Interviewer: What chemical problem does this site pose?

Designer: The target, a LuxR-family regulatory protein from Streptomyces, presents a mostly helical patch of greasy side chains interspersed with charged ones. A minibinder has to cover the grease while giving the polar groups partners or access to water. Every structure and binding effect here is computed, not measured.

Interviewer: These are the starting sequences.

Target: MLLGRQGDPAGAARMMASFARRSGPFPVARHLGLRLVADAAREDGWGEPVAWLRTAEEFFYGAGVQPVSAACRAALRQAGESVGQHRGGWDRIPSPLRTSGVTPREYEVFVLLPERPGNQQIARRLSISPRTVEKHMASLLNKTGRADRAALCEFAAECATEPA

Binder: HMSRRDLLREILRLVLEIFSGSSHNDEAYDEFADDVLDNYDPSSDPSYGPFSPEILELVQEIFHVIQGMDEEELKFLIRLTKELVNK

Predicted complex (target, then binder):
Amino acid sequence: MLLGRQGDPAGAARMMASFARRSGPFPVARHLGLRLVADAAREDGWGEPVAWLRTAEEFFYGAGVQPVSAACRAALRQAGESVGQHRGGWDRIPSPLRTSGVTPREYEVFVLLPERPGNQQIARRLSISPRTVEKHMASLLNKTGRADRAALCEFAAECATEPA
Amino acid sequence: HMSRRDLLREILRLVLEIFSGSSHNDEAYDEFADDVLDNYDPSSDPSYGPFSPEILELVQEIFHVIQGMDEEELKFLIRLTKELVNK
Repeated sequence: MLLGRQGDPAGAARMMASFARRSGPFPVARHLGLRLVADAAREDGWGEPVAWLRTAEEFFYGAGVQPVSAACRAALRQAGESVGQHRGGWDRIPSPLRTSGVTPREYEVFVLLPERPGNQQIARRLSISPRTVEKHMASLLNKTGRADRAALCEFAAECATEPA
Repeated sequence: HMSRRDLLREILRLVLEIFSGSSHNDEAYDEFADDVLDNYDPSSDPSYGPFSPEILELVQEIFHVIQGMDEEELKFLIRLTKELVNK
């Protein structure tokens, strides 16, 4: 065919299947894949683009990646969907931590620290990899200004005993 | 004509643009992509460049995924990603 391709639903689905297989252990990559293909899939009438956009939006909202979560919400609105609001994630983070940039995912790690758990224990409880826990710990140390893990755990314990 | 390194760099740069929501930091995106390709782990330096720790983690995951892709897959991913950036 000399016209070239104006859309290739079978090729796009095949490449997305390949990407999905490779990104299985990498939740960020998986959810990015959902965002990347959703517009084409909606326009071409295949897959589940609305469900994909909702899944990606929820993930990136919790990770604090606002440009992507906002883009997902915009794409949902363009598709005629109502867009719910996340009221339990950022609102639960105490103001000093939120002002320092602590995200909902980092805060989930933070609230476990009074128990002084190991990284593998945290990873199992939050269903994330130990590598991801290490990255969240490093980010928490930087954002809270604590020198080491012991100081961070002590700070978290102090925060857990305060009423507000 | 584009080397494998060039393809990987372009994907990383485009992903940074999408995640940051801005296209005006192209030099910082290229520099970061090159550092990742040279095996620098930017998550060990939370103050690295203009990027948040969350964006740094995202790009590292994408890098791990695309390292396993062949040239045809990389070119397709670049095209798909450019379409999103140009909207």

What do Pro46Asp, Val65Ile and Leu77Val do to the binder?

Designer: That variant comes out far behind in the prediction, with no reliable placement on the target. Loop residue Pro46 has no lasting contact, and Leu77 in helix 4 only grazes the surface. Val65 in helix 3 nestles among target Phe19, Arg22, Ser23, Phe26 and Ala29. Isoleucine may crowd that space, but the swaps aren't separable.

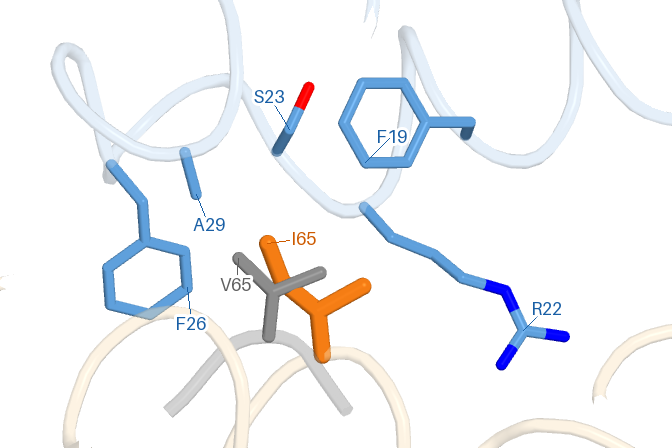
Val65Ile beside target Phe19, Arg22, Ser23, Phe26 and Ala29, with the old side chain gray, the new one orange and the target blue. Each close-up shows one of several predicted models, with close polar atoms joined by dashes; the text counts only contacts that most of the models share.

Interviewer: What about Glu73His, in helix 4?

Designer: It falls far behind, and the model cannot settle on a complex. Glu73 rests on target Met15, hydrogen-bonds to Ser18 and forms a salt bridge with Arg22. A mostly neutral ring probably cannot reproduce that polar arrangement.

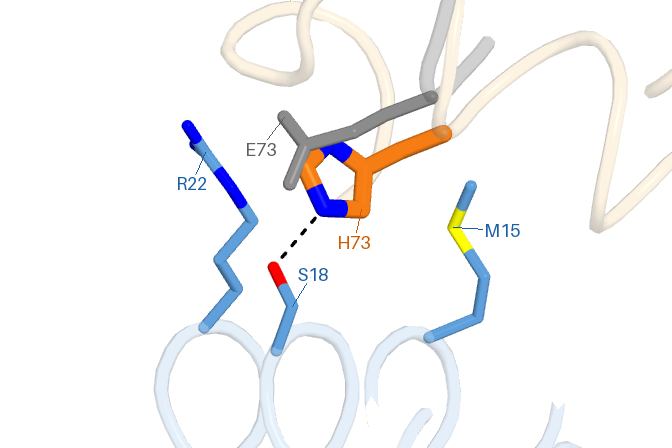
Glu73His with target Met15, Ser18 and Arg22.

Interviewer: Gln60Tyr with Glu61Val, in helix 3?

Designer: The prediction puts the pair behind, with an uncertain pose. Gln60 has no regular partner, whereas Glu61 lies against target Phe26 and Val28 and hydrogen-bonds to Val28's backbone. Valine's side chain cannot make that bond, a plausible cost.

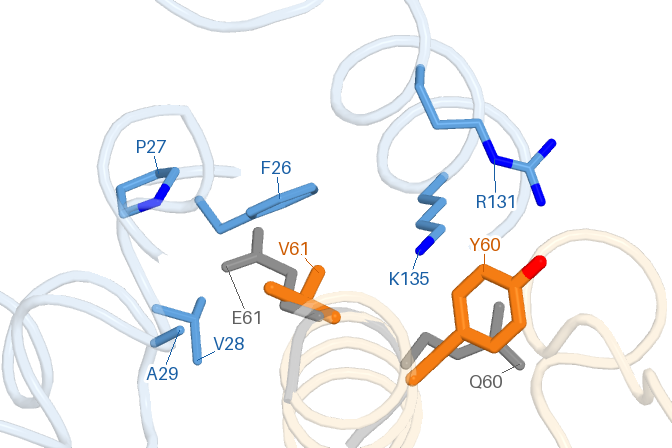
Glu61Val and Gln60Tyr overlaid on the earlier pose, near target Phe26, Val28 and Ala29.

Interviewer: And Ile62Met, in the same helix?

Designer: It comes out ahead in the prediction and becomes the working design. Isoleucine touches target Ala29 and Leu32; methionine keeps Ala29 and trades Leu32 for Phe19, while binder Val65 loses Ala29. The flexible, unbranched chain seems better able to reach the aromatic ring.

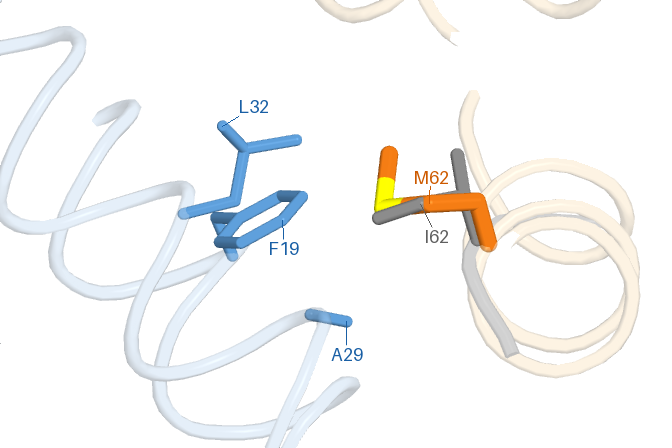
Ile62Met among target Phe19, Ala29 and Leu32.

Interviewer: How do Glu61Phe, Gly68Tyr and Phe76Leu fare?

Designer: Far behind the working design, without a dependable pose. Phenylalanine forfeits Glu61's hydrogen bonds, now to the backbone of both target Val28 and Ala29. Gly68 in helix 3 bonds through its backbone to target Arg22, perhaps leaving no room for tyrosine. Phe76 in helix 4 covers target Ala12 and Met15. Any of these swaps could be responsible.

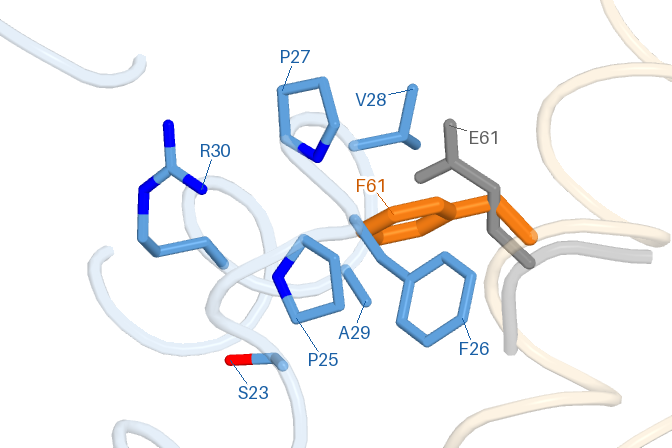
Glu61Phe overlaid on the earlier pose, beside target Phe26, Val28 and Ala29.

Interviewer: Val65Ala, Thr81Asn and Leu84Phe?

Designer: This variant trails by a wide margin, and its placement is unresolved. Alanine may leave a hollow beside target Phe19 and Phe26. In helix 4, Thr81 brushes target Leu36, and Leu84 leans on Arg35 and Leu36, so added polarity or bulk there could also matter.

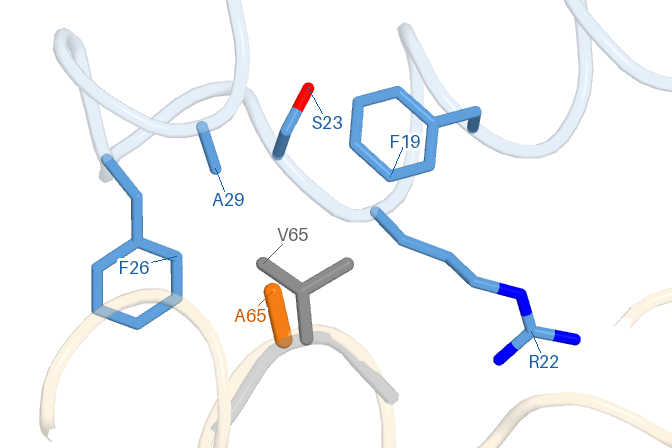
Val65Ala overlaid on the earlier pose, among target Phe19, Arg22, Ser23, Phe26 and Ala29.

Interviewer: What happens with Val15Ile and Glu61Gln?

Designer: They land far behind in the prediction. In helix 1, Ile15 meets target Leu32 more fully than valine does. Gln61, however, keeps only its packing on target Val28, losing Phe26 and the backbone bonds. An amide accepts hydrogen bonds less strongly than a carboxylate, which may contribute.

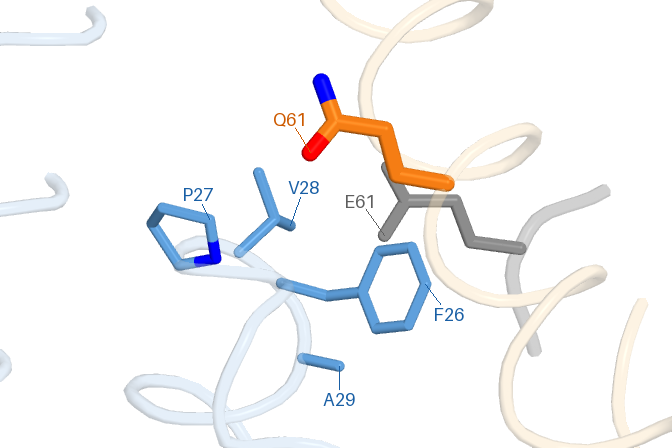
Glu61Gln beside target Phe26, Pro27, Val28 and Ala29.

Interviewer: Phe19Tyr, Glu57Thr and Leu77Phe?

Designer: Together they come out ahead, and all join the working design. In helix 1, Tyr19 keeps target Val28 and Val65, exchanging Leu32 and Val68 for Phe60. Thr57 in helix 3 grazes target Val28, where glutamate has no steady partner. Phe77 adds target Met15 to leucine's contact with Phe19, and binder Glu83 gains a salt bridge to target Arg5. Broader aromatic coverage may help, though no swap can claim the credit alone.

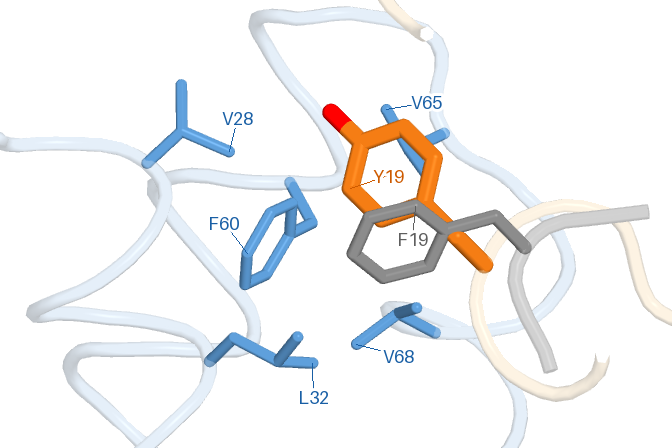
Phe19Tyr with target Val28, Leu32, Phe60, Val65 and Val68.

Interviewer: Tyr19Phe combined with Met62Arg?

Designer: The variant drops far behind and has no trustworthy pose. Phenylalanine at 19 is compatible with earlier designs, so I suspect arginine, which would put a charge where methionine meets nonpolar target Phe19 and Ala29.

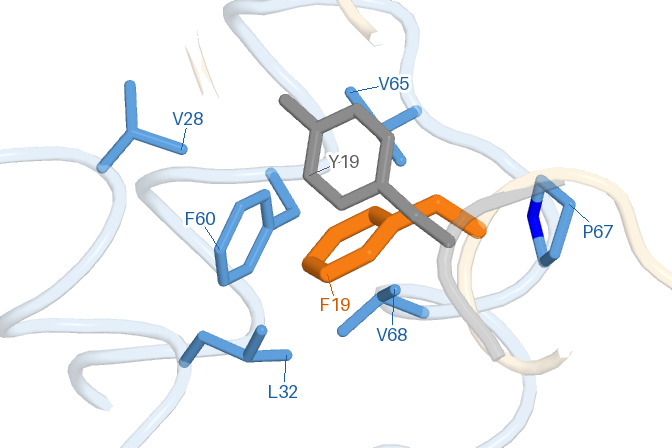
Tyr19Phe overlaid on the earlier pose, near target Val28, Leu32, Phe60 and Val65.

Interviewer: Glu72Leu, in helix 4?

Designer: It comes out about level in the prediction and isn't kept. Glutamate lies against target Met15, while leucine only skims it. Extra grease apparently buys little without a close fit.

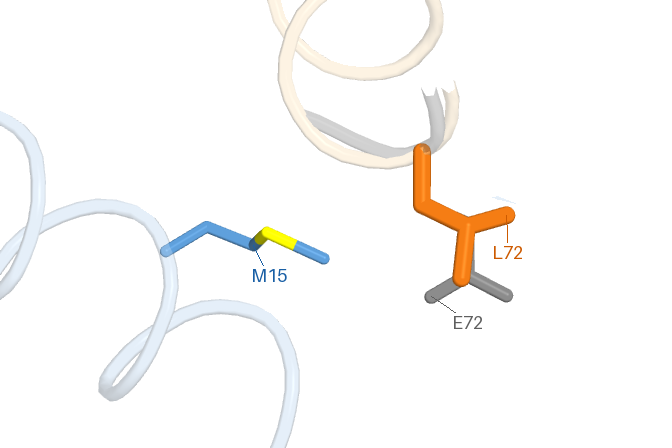
Glu72Leu beside target Met15.

Interviewer: His64Phe, Glu73Asp and Arg79Lys?

Designer: Far behind, and the binder shifts position. His64 in helix 3 touches target Phe26, Glu73 engages target Met15, Ser18 and Arg22, and Arg79 in helix 4 bonds to target Leu3's backbone. None of their replacements holds a steady contact. Aspartate keeps the charge but may lack the reach.

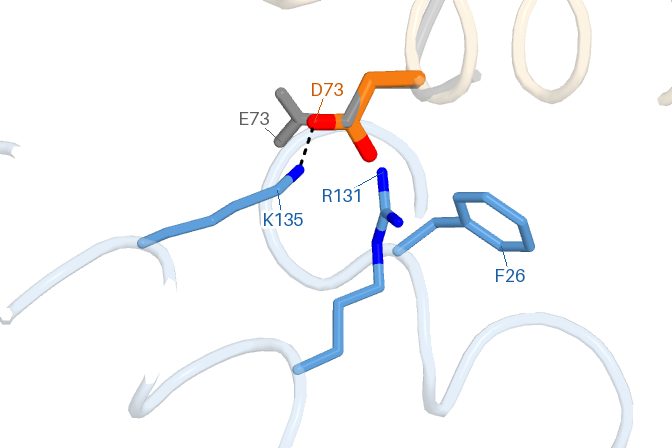
Glu73Asp with the old binder overlaid on the new pose, and target Phe26, Arg131 and Lys135 drawn.

Interviewer: What does Gly21Glu do?

Designer: It comes out behind in the prediction. This loop residue goes from grazing target Pro67 to resting against it, so more contact doesn't explain the result. The loop may need glycine's flexibility, or a charge may sit poorly against proline.

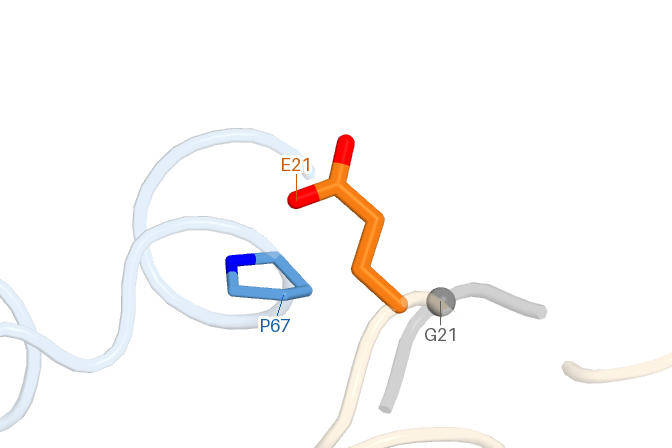
Gly21Glu beside target Pro67.

Interviewer: Glu61Gln, His64Gln and Leu80Ala?

Designer: The prediction places them far behind. Gln61 retains the backbone bonds this time, Gln64 still meets target Phe26, and Ala80 in helix 4 still touches target Val37, so those contacts explain little. Elsewhere, binder Tyr19 loses target Val28 and Phe60, and Met62 loses target Phe19, suggesting looser packing even though Phe76 gains target Trp46.

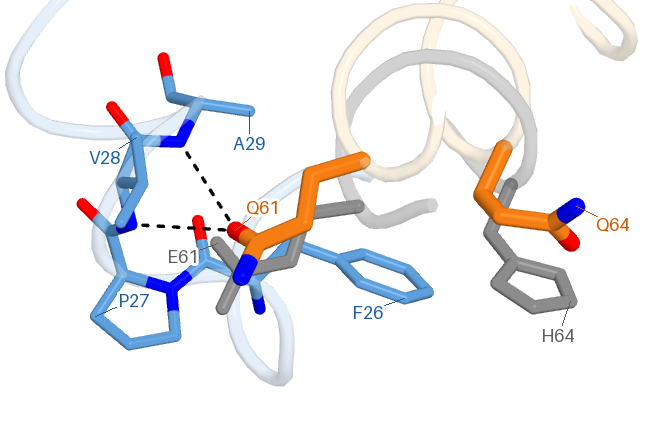
Glu61Gln and His64Gln near target Phe26, Pro27, Val28 and Ala29.

Interviewer: Met69Tyr, Glu73Ser and Thr81Met?

Designer: These fall far behind, with no convincing complex. Loop residue Met69 sits on target Phe19 and Arg22, and Thr81 on target Leu36; both replacements are bulkier. Serine is probably too short to stand in for Glu73, though it isn't tested alone.

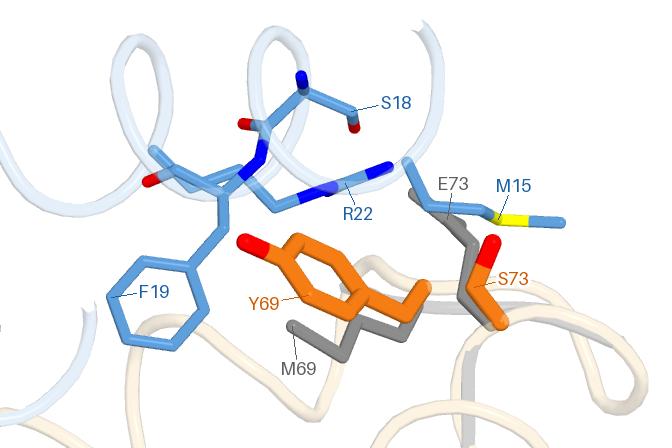
Met69Tyr and Glu73Ser overlaid on the earlier pose, near target Met15, Ser18, Phe19 and Arg22.

Interviewer: Tyr19Trp, Glu61Trp and Val65Glu?

Designer: The variant is far behind, its pose undetermined. Tryptophan may be too large for Tyr19's place by target Val28 and Phe60, and it cannot replace Glu61's carboxylate. Glu65 would press a charge against target Phe19.

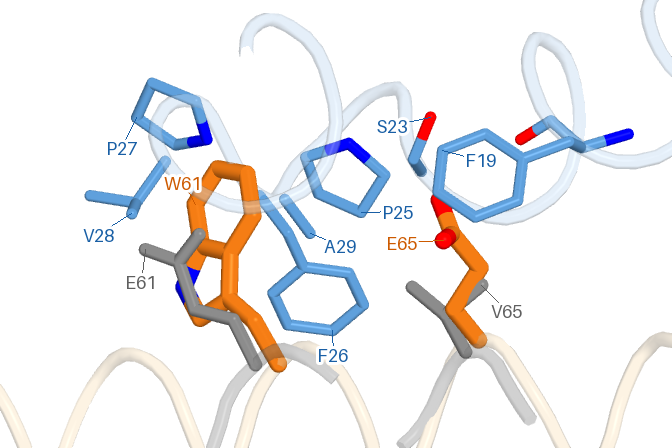
Val65Glu and Glu61Trp overlaid on the earlier pose, near target Phe19, Ser23, Phe26 and Val28.

Interviewer: Ser22Asn with Met69Leu?

Designer: This pair comes out ahead in the prediction and enters the working design. Binder loop position 22 has no lasting contact either way. Leu69 sits more lightly than methionine, just brushing target Ser18, Phe19 and Arg22. Binder Glu73 loses its salt bridge, while Leu84 gains packing on target Asp39 and Lys87 pairs with target Glu43. A small resettling of helix 4 might explain the gain.

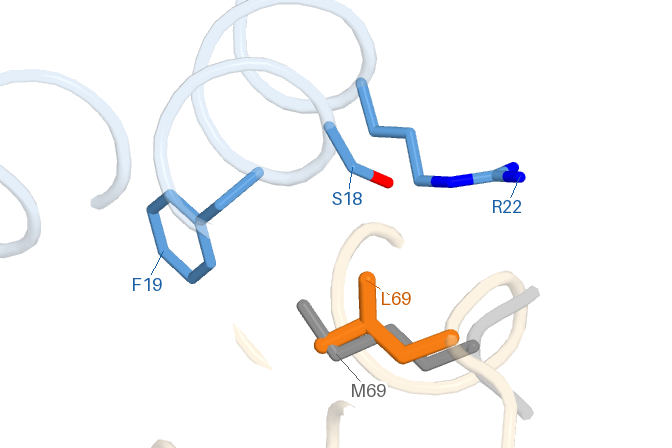
Met69Leu beside target Ser18, Phe19 and Arg22.

Interviewer: Which design is best overall?

Designer: That one, carrying Phe19Tyr, Ser22Asn, Glu57Thr, Ile62Met, Met69Leu and Leu77Phe. It is far ahead of the start in predicted binding, with a confidently modelled interface.

Final binder: HMSRRDLLREILRLVLEIYSGNSHNDEAYDEFADDVLDNYDPSSDPSYGPFSPEILTLVQEMFHVIQGLDEEELKFFIRLTKELVNK

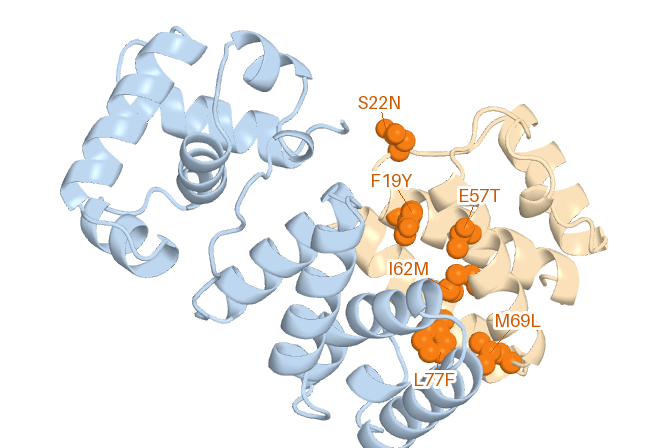
The whole final complex, with the target pale blue, the binder pale orange and side chains changed from the start as orange spheres.

Interviewer: So what does this target want from a binder?

Designer: The predictions favor a fitted nonpolar center, with binder Met62 and Val65 around target Phe19, Phe76 and Phe77 over target Met15, and Tyr19 against target Val28 and Phe60. Leu80 and Leu84 extend the cover to target Val37 and Leu36.

They also favor glutamate at binder position 61, facing the target backbone at Val28 and Ala29, and at 73, reaching target Ser18; the latter's salt bridge appears dispensable. At the edge, binder Glu83 complements target Arg5, and Lys87 complements target Asp39 and Glu43.

They disfavor histidine at binder position 73 and glutamate in place of Gly21. On evidence from combined swaps only, I would also avoid replacing Glu61, shortening Glu73, resizing Val65, or putting a charge at 62 or 65.